# Fitting a nanobody to an ANTAR domain-containing protein

The surface this nanobody covers is a strand flanked by the face of a helix and by loops, mixing hydrophobic patches with charged side chains. It belongs to an ANTAR domain-containing protein from Pseudomonadota.

Target sequence: MSSAPSLLRELKGLRVLVIHPVDAEARVVLDQLQRIGCIVEQCWPVPERLPEDTDVVLLAVELSQRLNTQSLVEGLSEQAPPIIAVVGYENPSMLQLVLETQPAAVIERPLRPFGLLTQLLMARAAWRARIDMLAQLRKLQTRQPAVSKISMAKALLMARHRIGENDAHRRLQRDAMASRSSMEAVAQSIIDAGLPPTSE

Starting nanobody: EVQLVESGGGLVQPGRSLTLSCAASGFMVEFTRMGWYRQAPGKQRELVAAIWRGNTKYADSVKGRFTISRDNAKNSIYLQMNSLRPEDTALYYCARVRFGYDGDYYVWGQGTQVTVSS

A model of the two together, with the target as the first chain:
Amino acid sequence: MSSAPSLLRELKGLRVLVIHPVDAEARVVLDQLQRIGCIVEQCWPVPERLPEDTDVVLLAVELSQRLNTQSLVEGLSEQAPPIIAVVGYENPSMLQLVLETQPAAVIERPLRPFGLLTQLLMARAAWRARIDMLAQLRKLQTRQPAVSKISMAKALLMARHRIGENDAHRRLQRDAMASRSSMEAVAQSIIDAGLPPTSE
Amino acid sequence: EVQLVESGGGLVQPGRSLTLSCAASGFMVEFTRMGWYRQAPGKQRELVAAIWRGNTKYADSVKGRFTISRDNAKNSIYLQMNSLRPEDTALYYCARVRFGYDGDYYVWGQGTQVTVSS
Repeated sequence: MSSAPSLLRELKGLRVLVIHPVDAEARVVLDQLQRIGCIVEQCWPVPERLPEDTDVVLLAVELSQRLNTQSLVEGLSEQAPPIIAVVGYENPSMLQLVLETQPAAVIERPLRPFGLLTQLLMARAAWRARIDMLAQLRKLQTRQPAVSKISMAKALLMARHRIGENDAHRRLQRDAMASRSSMEAVAQSIIDAGLPPTSE
Repeated sequence: EVQLVESGGGLVQPGRSLTLSCAASGFMVEFTRMGWYRQAPGKQRELVAAIWRGNTKYADSVKGRFTISRDNAKNSIYLQMNSLRPEDTALYYCARVRFGYDGDYYVWGQGTQVTVSS
């Protein structure tokens, strides 16, 4: 679909946090990402939280950092950037720690330039799709609570005043117009008046 | 282990120059947010100069006189201080940023004293 220059343009300016010990392999990775045009930051040991504006995390998974790694991952939000795990499969305990990071991709050592580029592109694409999906779910959840509140308020009006749904709806609309409030706000006040206080 | 070691401070006359050095270990200065800070007696520690990638930032009081630089091969940063004034007298610290749950904080070196007097 896209040409090689177009794919590299997607990586230019990408903020990559490399959580990796200082060694020769880290130097190769950092230099390669910088040559691609990424904004690259390195840290070690595993930080307590990610810097703001981090777009992708390249994380060396090491048992010596297990607690720090678990703490970092537990603190991530749903909008957190994708994690690409870097592993050496010399120890079966590493598999569990890797899975705990919920990585978008896993790269086995030794790190290779084309493998890294491919994983960056795939991780970024998957993250973008996930963020778009979460945004759509948030819209649906906002609509569902409002619709549910309006339906409950109508039911309360119907029961209390012995009127049909159309009359309850028109009453709700009238009240919203009169108070210059949304239908949801008027519905909430009707629910509050008809339900026990929420304090406990 | 992360370490920052400052050197190059001393006593100098006004108008003269000094170069401060900061040798780092346990991380790569090329890929971190680094800076020089100073603390005069009775004052709060203040930013002097910062470097991140190809961008530099300077306190207004030192612009045009001080230059921050980086030597990636030596894993070090430097502060070239020209046209020194008595008000530049302070303990100078090398620092890098670390990210924590309670907010960002700096990892500091021990500091190197710069004294500018007649």

All structures and outcomes here are computed rather than measured, with each effect judged by how one predicted interface scores against another. Numbering is sequential along each chain and follows no antibody scheme. Every replacement is made in the binder, starting from the best design so far, called the current lead.

## 1. R98F/F99S

In CDR3, R98 has no stable target contact and F99 rests on target P51. What does R98F/F99S do?

Predicted binding is improved, and this variant becomes the current lead. F98 lies against target C43, P47, L50 and P51, while S99 forms a backbone-to-backbone hydrogen bond with target E52. The ring probably reaches this hydrophobic patch more easily from position 98, though either replacement could contribute.

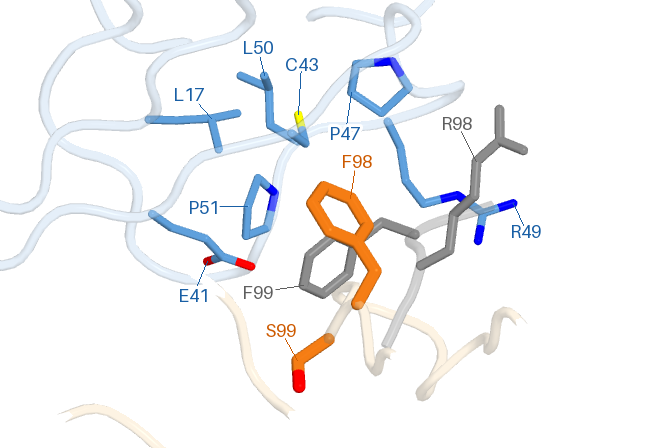
R98F/F99S is shown near target C43, P47, L50 and P51, with old side chains gray, new ones orange and target residues blue. Here and below, any dashes link polar atoms that lie close in one sampled model; the text follows the consensus of the predictions, so the two can differ.

## 2. F27K/S99N

Binder F27 grazes target V22 and Q42, and S99 has its backbone bond to target E52. How does F27K/S99N fare?

It is predicted to bind far worse. No reliable pose emerges, so its contacts cannot be read. An aromatic residue at position 27 often supports CDR1, and lysine may unsettle that loop.

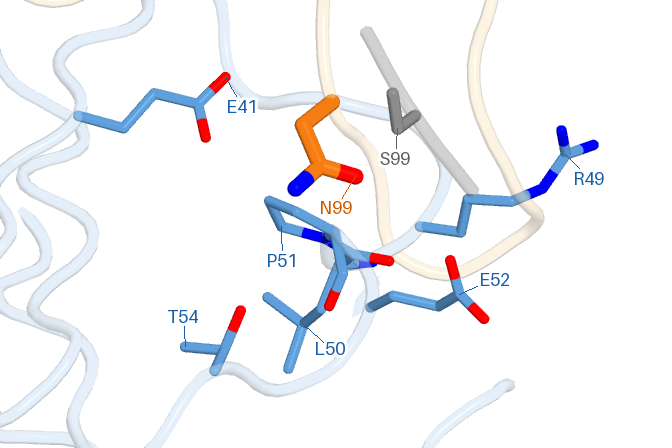
S99N is overlaid on the earlier design's pose, near target P51, E52 and T54.

## 3. R53E/Y101F/D102Y

In CDR2, R53 leans on target I39; in CDR3, Y101 touches target E52 and D102 forms a salt bridge with target R49. What follows from R53E/Y101F/D102Y?

Predicted binding is greatly reduced, and the binder's placement becomes uncertain. Removing the acid that pairs with target R49 may matter, as may reversing the charge at position 53.

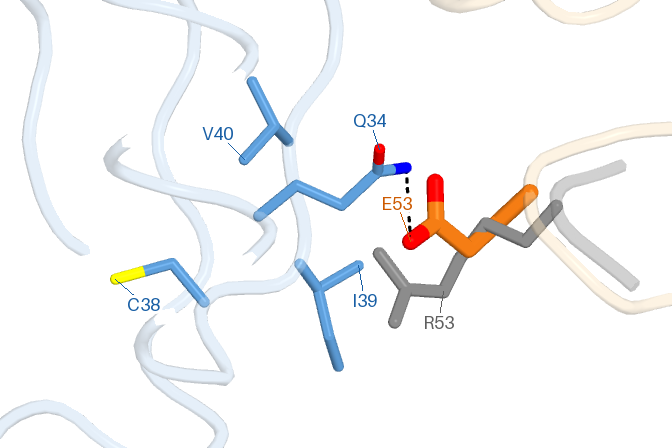
R53E appears with target Q34, C38, I39 and V40.

## 4. M28L/T32L

Binder M28 nestles among target V22, A26, R27 and L30, and its backbone bonds to target Q42, which binder T32 only brushes. What is the effect of M28L/T32L?

The pair is predicted to be severely damaging, with no dependable pose. Leucine might crowd position 32 or fit poorly at 28, but the two effects cannot be separated.

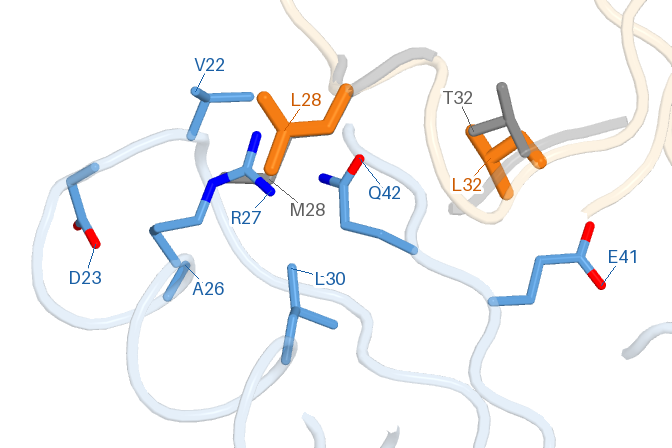
M28L/T32L is overlaid on the earlier design's pose, beside target V22, R27, L30 and Q42.

## 5. E30Y/F31L

Binder E30 pairs with target R27, hydrogen-bonds to target Q34 and sits near the like-charged target D31. Binder F31 contacts target L30, Q34, V40 and Q42, pairing backbones with the last. How does E30Y/F31L compare?

It is far inferior by the score and cannot be placed with confidence. Giving up both a salt bridge and the ring between the target's helix and strand is a plausible cause.

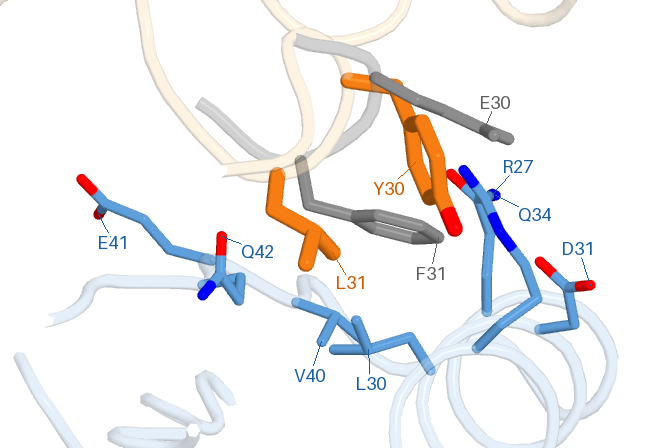
E30Y/F31L is overlaid on the earlier design's pose, near target R27, L30, Q34 and V40.

## 6. F31W/S99D

Binder F31 lies between the target's helix and strand, and S99 bonds to the backbone of target E52. What happens with F31W/S99D?

Predicted binding is sharply reduced. W31 keeps the old contacts and also touches target D31, but D99 loses the backbone bond and merely skims target L50, P51 and E52. Binder R33 also comes near the like-charged target R15. Repulsion between D99 and target E52 is a reasonable suspect, although tryptophan may share the blame.

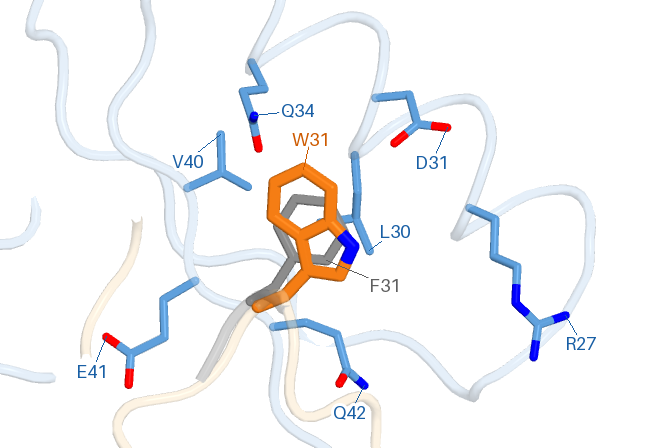
F31W is shown among target L30, D31, Q34, V40 and Q42.

## 7. F31W/R33W/R96I

Binder F31 touches target L30, Q34, V40 and Q42, binder R33 forms a salt bridge with target E41, and binder R96 has no consistent partner. Where does F31W/R33W/R96I rank?

It scores as far inferior to the current lead, and its pose is unresolved. Two bulky rings may overcrowd CDR1, and tryptophan cannot supply the charge that complements target E41.

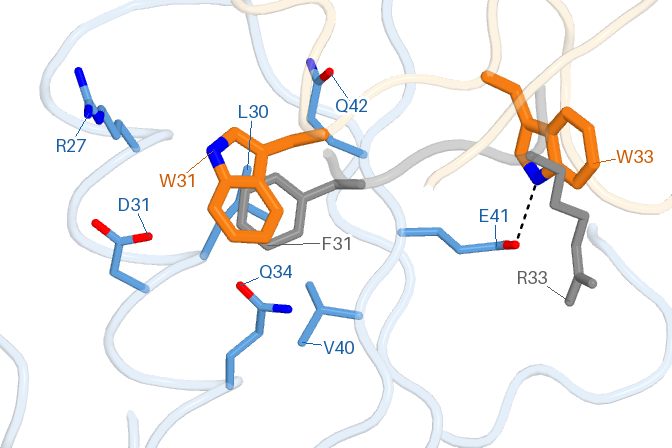
F31W/R33W appears beside target L30, Q34, E41 and Q42.

## 8. T32S/S99R

Binder T32 makes glancing contact with target Q42, and S99 holds target E52 through the backbone. What does T32S/S99R bring?

The variant is predicted to bind better and becomes the current lead. R99 keeps the backbone bond and adds a salt bridge to target E52, while S32 still only brushes target Q42. Binder M28 gains packing against target Q42, and binder Y105 bonds to the backbone of target R49, although F98 loses target P47, L50 and P51. Charge pairing at position 99 would fit the earlier aspartate result, but neither replacement is tested alone.

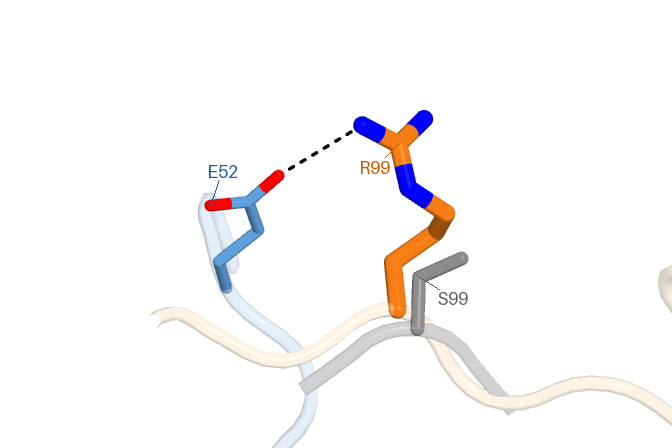
S99R is shown with target E52.

## 9. E30D/F31L/Y105R

Binder E30 pairs with target R27, F31 spans the target's helix and strand, and Y105 both rests on and hydrogen-bonds to target R49. How does E30D/F31L/Y105R perform?

It is predicted to be highly damaging, leaving no trustworthy pose. Leucine again removes the ring at position 31, and arginine at 105 could repel target R49.

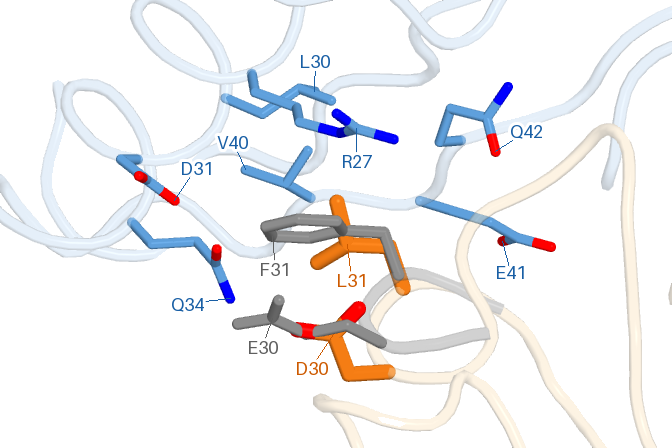
E30D/F31L appears near target R27, L30, D31 and Q34.

## 10. M28A/Y105E

Binder M28 contacts target V22, R27, L30 and Q42, while Y105 lies along target R49. What comes of M28A/Y105E?

Predicted binding is much reduced. The pose shifts, and A28 retains only its backbone bond to target Q42. E105 bonds to the backbone of target E48 but sits near that residue's negative charge, and binder R99 loses both links to target E52. Lost packing and charge repulsion probably combine.

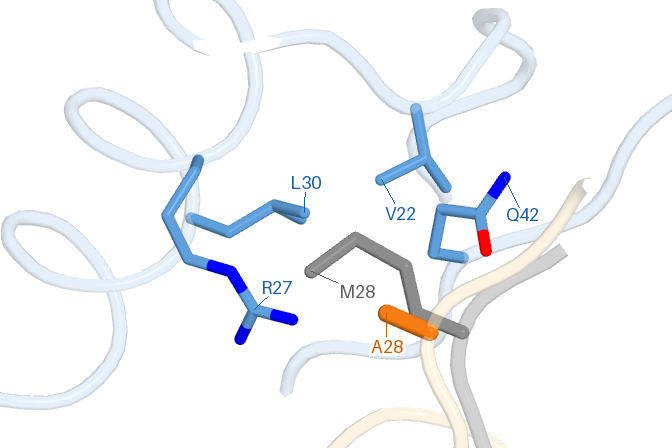
M28A is shown with target V22, R27, L30 and Q42.

## 11. G26M/M28I/F31Y

In CDR1, G26 skims target V22 and W44, M28 touches target V22, R27, L30 and Q42, and F31 meets target L30, Q34, V40, E41 and Q42. What does G26M/M28I/F31Y change?

The combination is predicted to be advantageous and is carried forward as the current lead. Y31 preserves the ring's contacts and adds a hydrogen bond to target D31. I28 keeps methionine's partners except target L30, M26 touches the target only lightly, and binder R96 gains a salt bridge with target E41. The tyrosine hydroxyl offers an attractive explanation, but the credit belongs to the set.

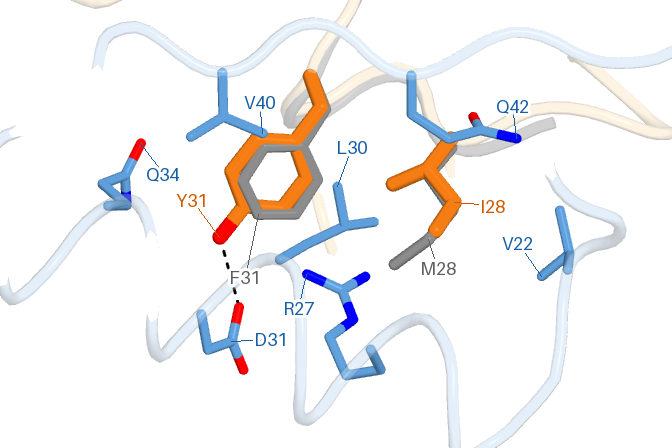
M28I/F31Y appears among target V22, R27, L30, D31 and Q42.

## 12. F98I/Y105W

Binder F98 sits against target C43, and Y105 lies on target R49 while bonding to its backbone. How does F98I/Y105W turn out?

It is predicted to bind worse. I98 touches target P51 instead of C43, and W105 stays on target R49 without the hydrogen bond. Either change could account for the decline.

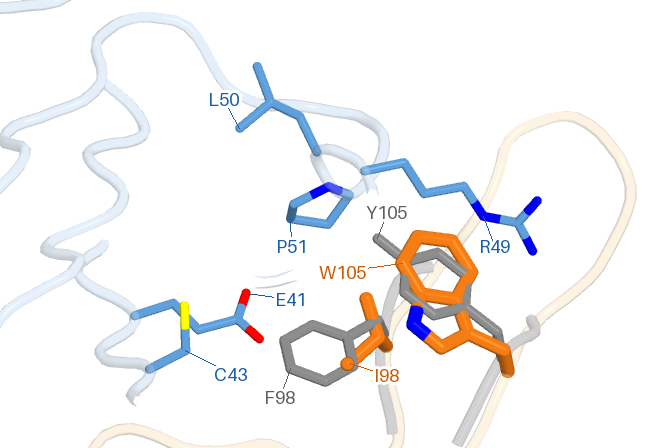
F98I/Y105W is shown beside target C43, R49 and P51.

## 13. I28V/Y31R/Y105F

Binder I28 contacts target V22, R27 and Q42, Y31 bridges the target's helix and strand, and Y105 engages target R49. What results from I28V/Y31R/Y105F?

This variant is far inferior by the score, with no settled pose. Putting a flexible, charged arginine in the partly hydrophobic site of Y31 is the most drastic change and perhaps the most costly.

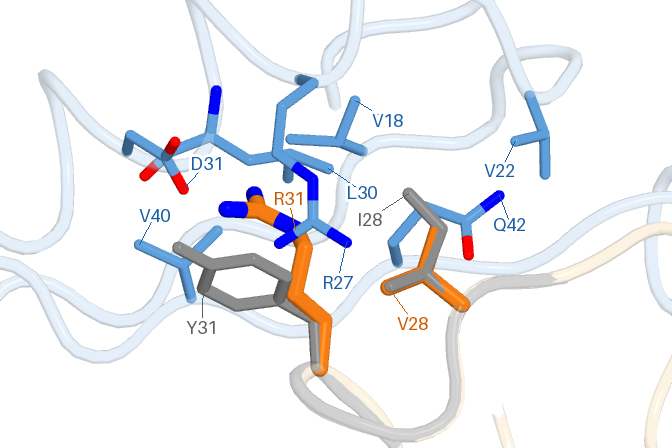
I28V/Y31R is overlaid on the earlier design's pose, near target V22, L30, D31 and V40.

## 14. F98L/Y105R

With binder F98 on target C43 and binder Y105 on target R49, what does F98L/Y105R do?

Predicted binding is reduced. L98 contacts target P51 instead of C43, as isoleucine does, and binder R96 also loses touch with C43. R105 brings a positive charge close to target R49. Both poorer packing and repulsion may contribute.

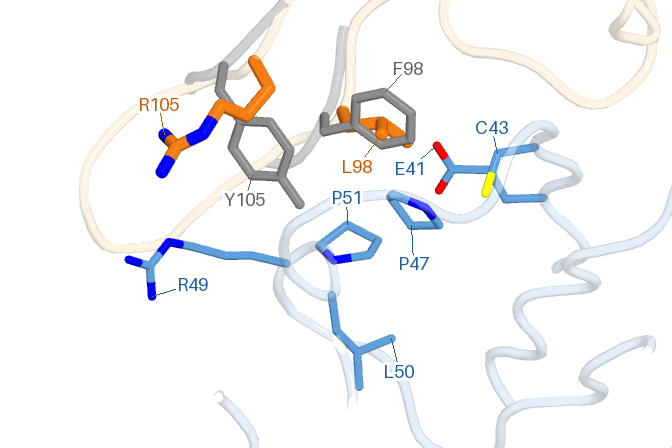
F98L/Y105R appears with target C43, R49 and P51.

## 15. R96D/Y101K

Binder R96 pairs with target E41, bonds to the backbone of target Q42 and touches target C43, while Y101 rests on target E52. How does R96D/Y101K compare?

It is predicted to bind much worse, and no reliable placement is found. Aspartate would turn an attraction to target E41 into a repulsion, which seems a likely cause, though losing the ring at 101 may also count.

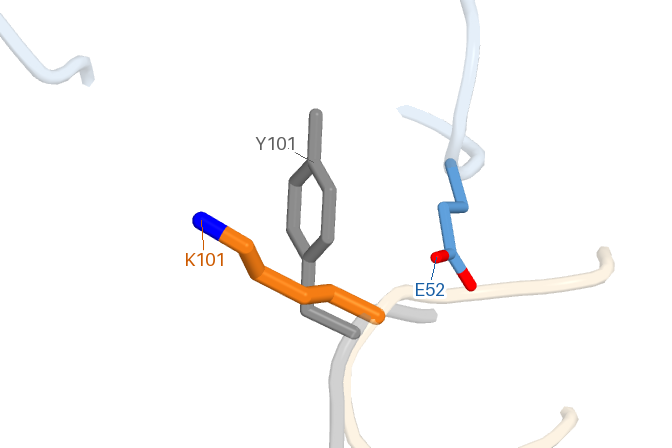
Y101K is shown next to target E52.

## 16. E30D/Y105F

Binder E30 now merely lies near the like-charged target D31, and Y105 keeps its packing and hydrogen bond with target R49. What is the effect of E30D/Y105F?

Predicted binding is essentially unchanged, so the current lead stays. D30 has no lasting contact, and F105 lies against target R49 and P51 without a hydrogen bond. That bond therefore seems dispensable, which hints that losing F98 matters in variants 12 and 14.

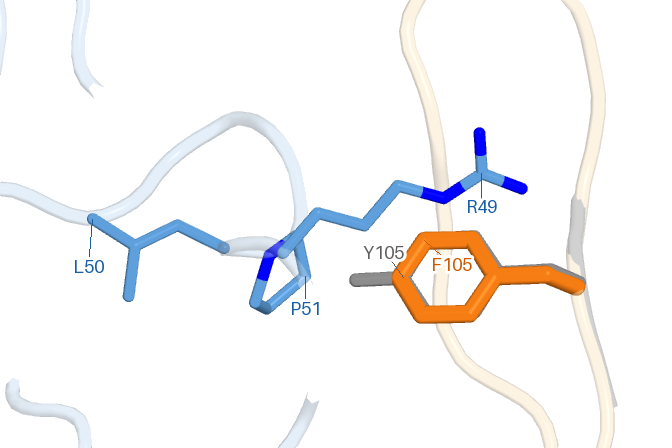
Y105F appears beside target R49, L50 and P51.

## The final design and what the target wants

The best design is variant 11, which is predicted to bind far better than the start and has a confidently modelled interface. Relative to the start, it carries G26M/M28I/F31Y/T32S/R98F/F99R.

Final sequence: EVQLVESGGGLVQPGRSLTLSCAASMFIVEYSRMGWYRQAPGKQRELVAAIWRGNTKYADSVKGRFTISRDNAKNSIYLQMNSLRPEDTALYYCARVFRGYDGDYYVWGQGTQVTVSS

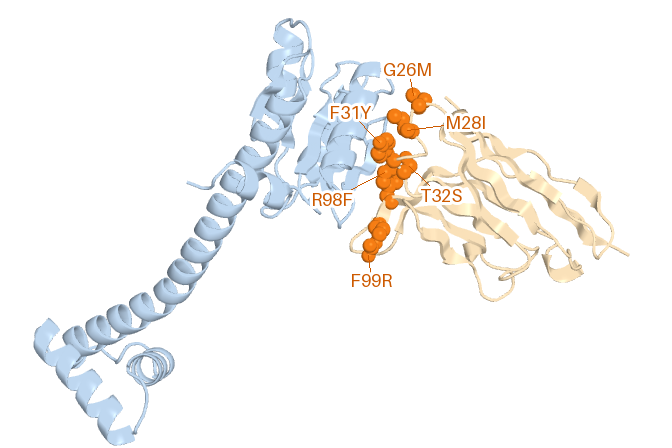
The whole final complex is shown with the target pale blue, the binder pale orange and side chains that differ from the start as orange spheres.

Because every variant combines replacements, preferences at single positions are inferences. In CDR1, the predictions favor an aromatic ring at 31, with tyrosine covering target L30 and V40 while bonding to D31. They also favor a sizeable hydrophobic residue, isoleucine or methionine, at 28 and a small one at 32. All three positions hydrogen-bond to target Q42.

Positive charge is favored opposite target E41, E52 and D53: binder R33 pairs with E41 and D53, R96 with E41, and R99 with E52. Packing comes from binder W52 on target E41, R53 on target I39, F98 on target C43, Y101 on target E52, and tyrosine or phenylalanine at 105 on target R49.

The predictions disfavor designs with leucine, arginine or tryptophan at 31, alanine at 28, aliphatic residues at 98, acids at 53, 96 or 99, or either charge at 105.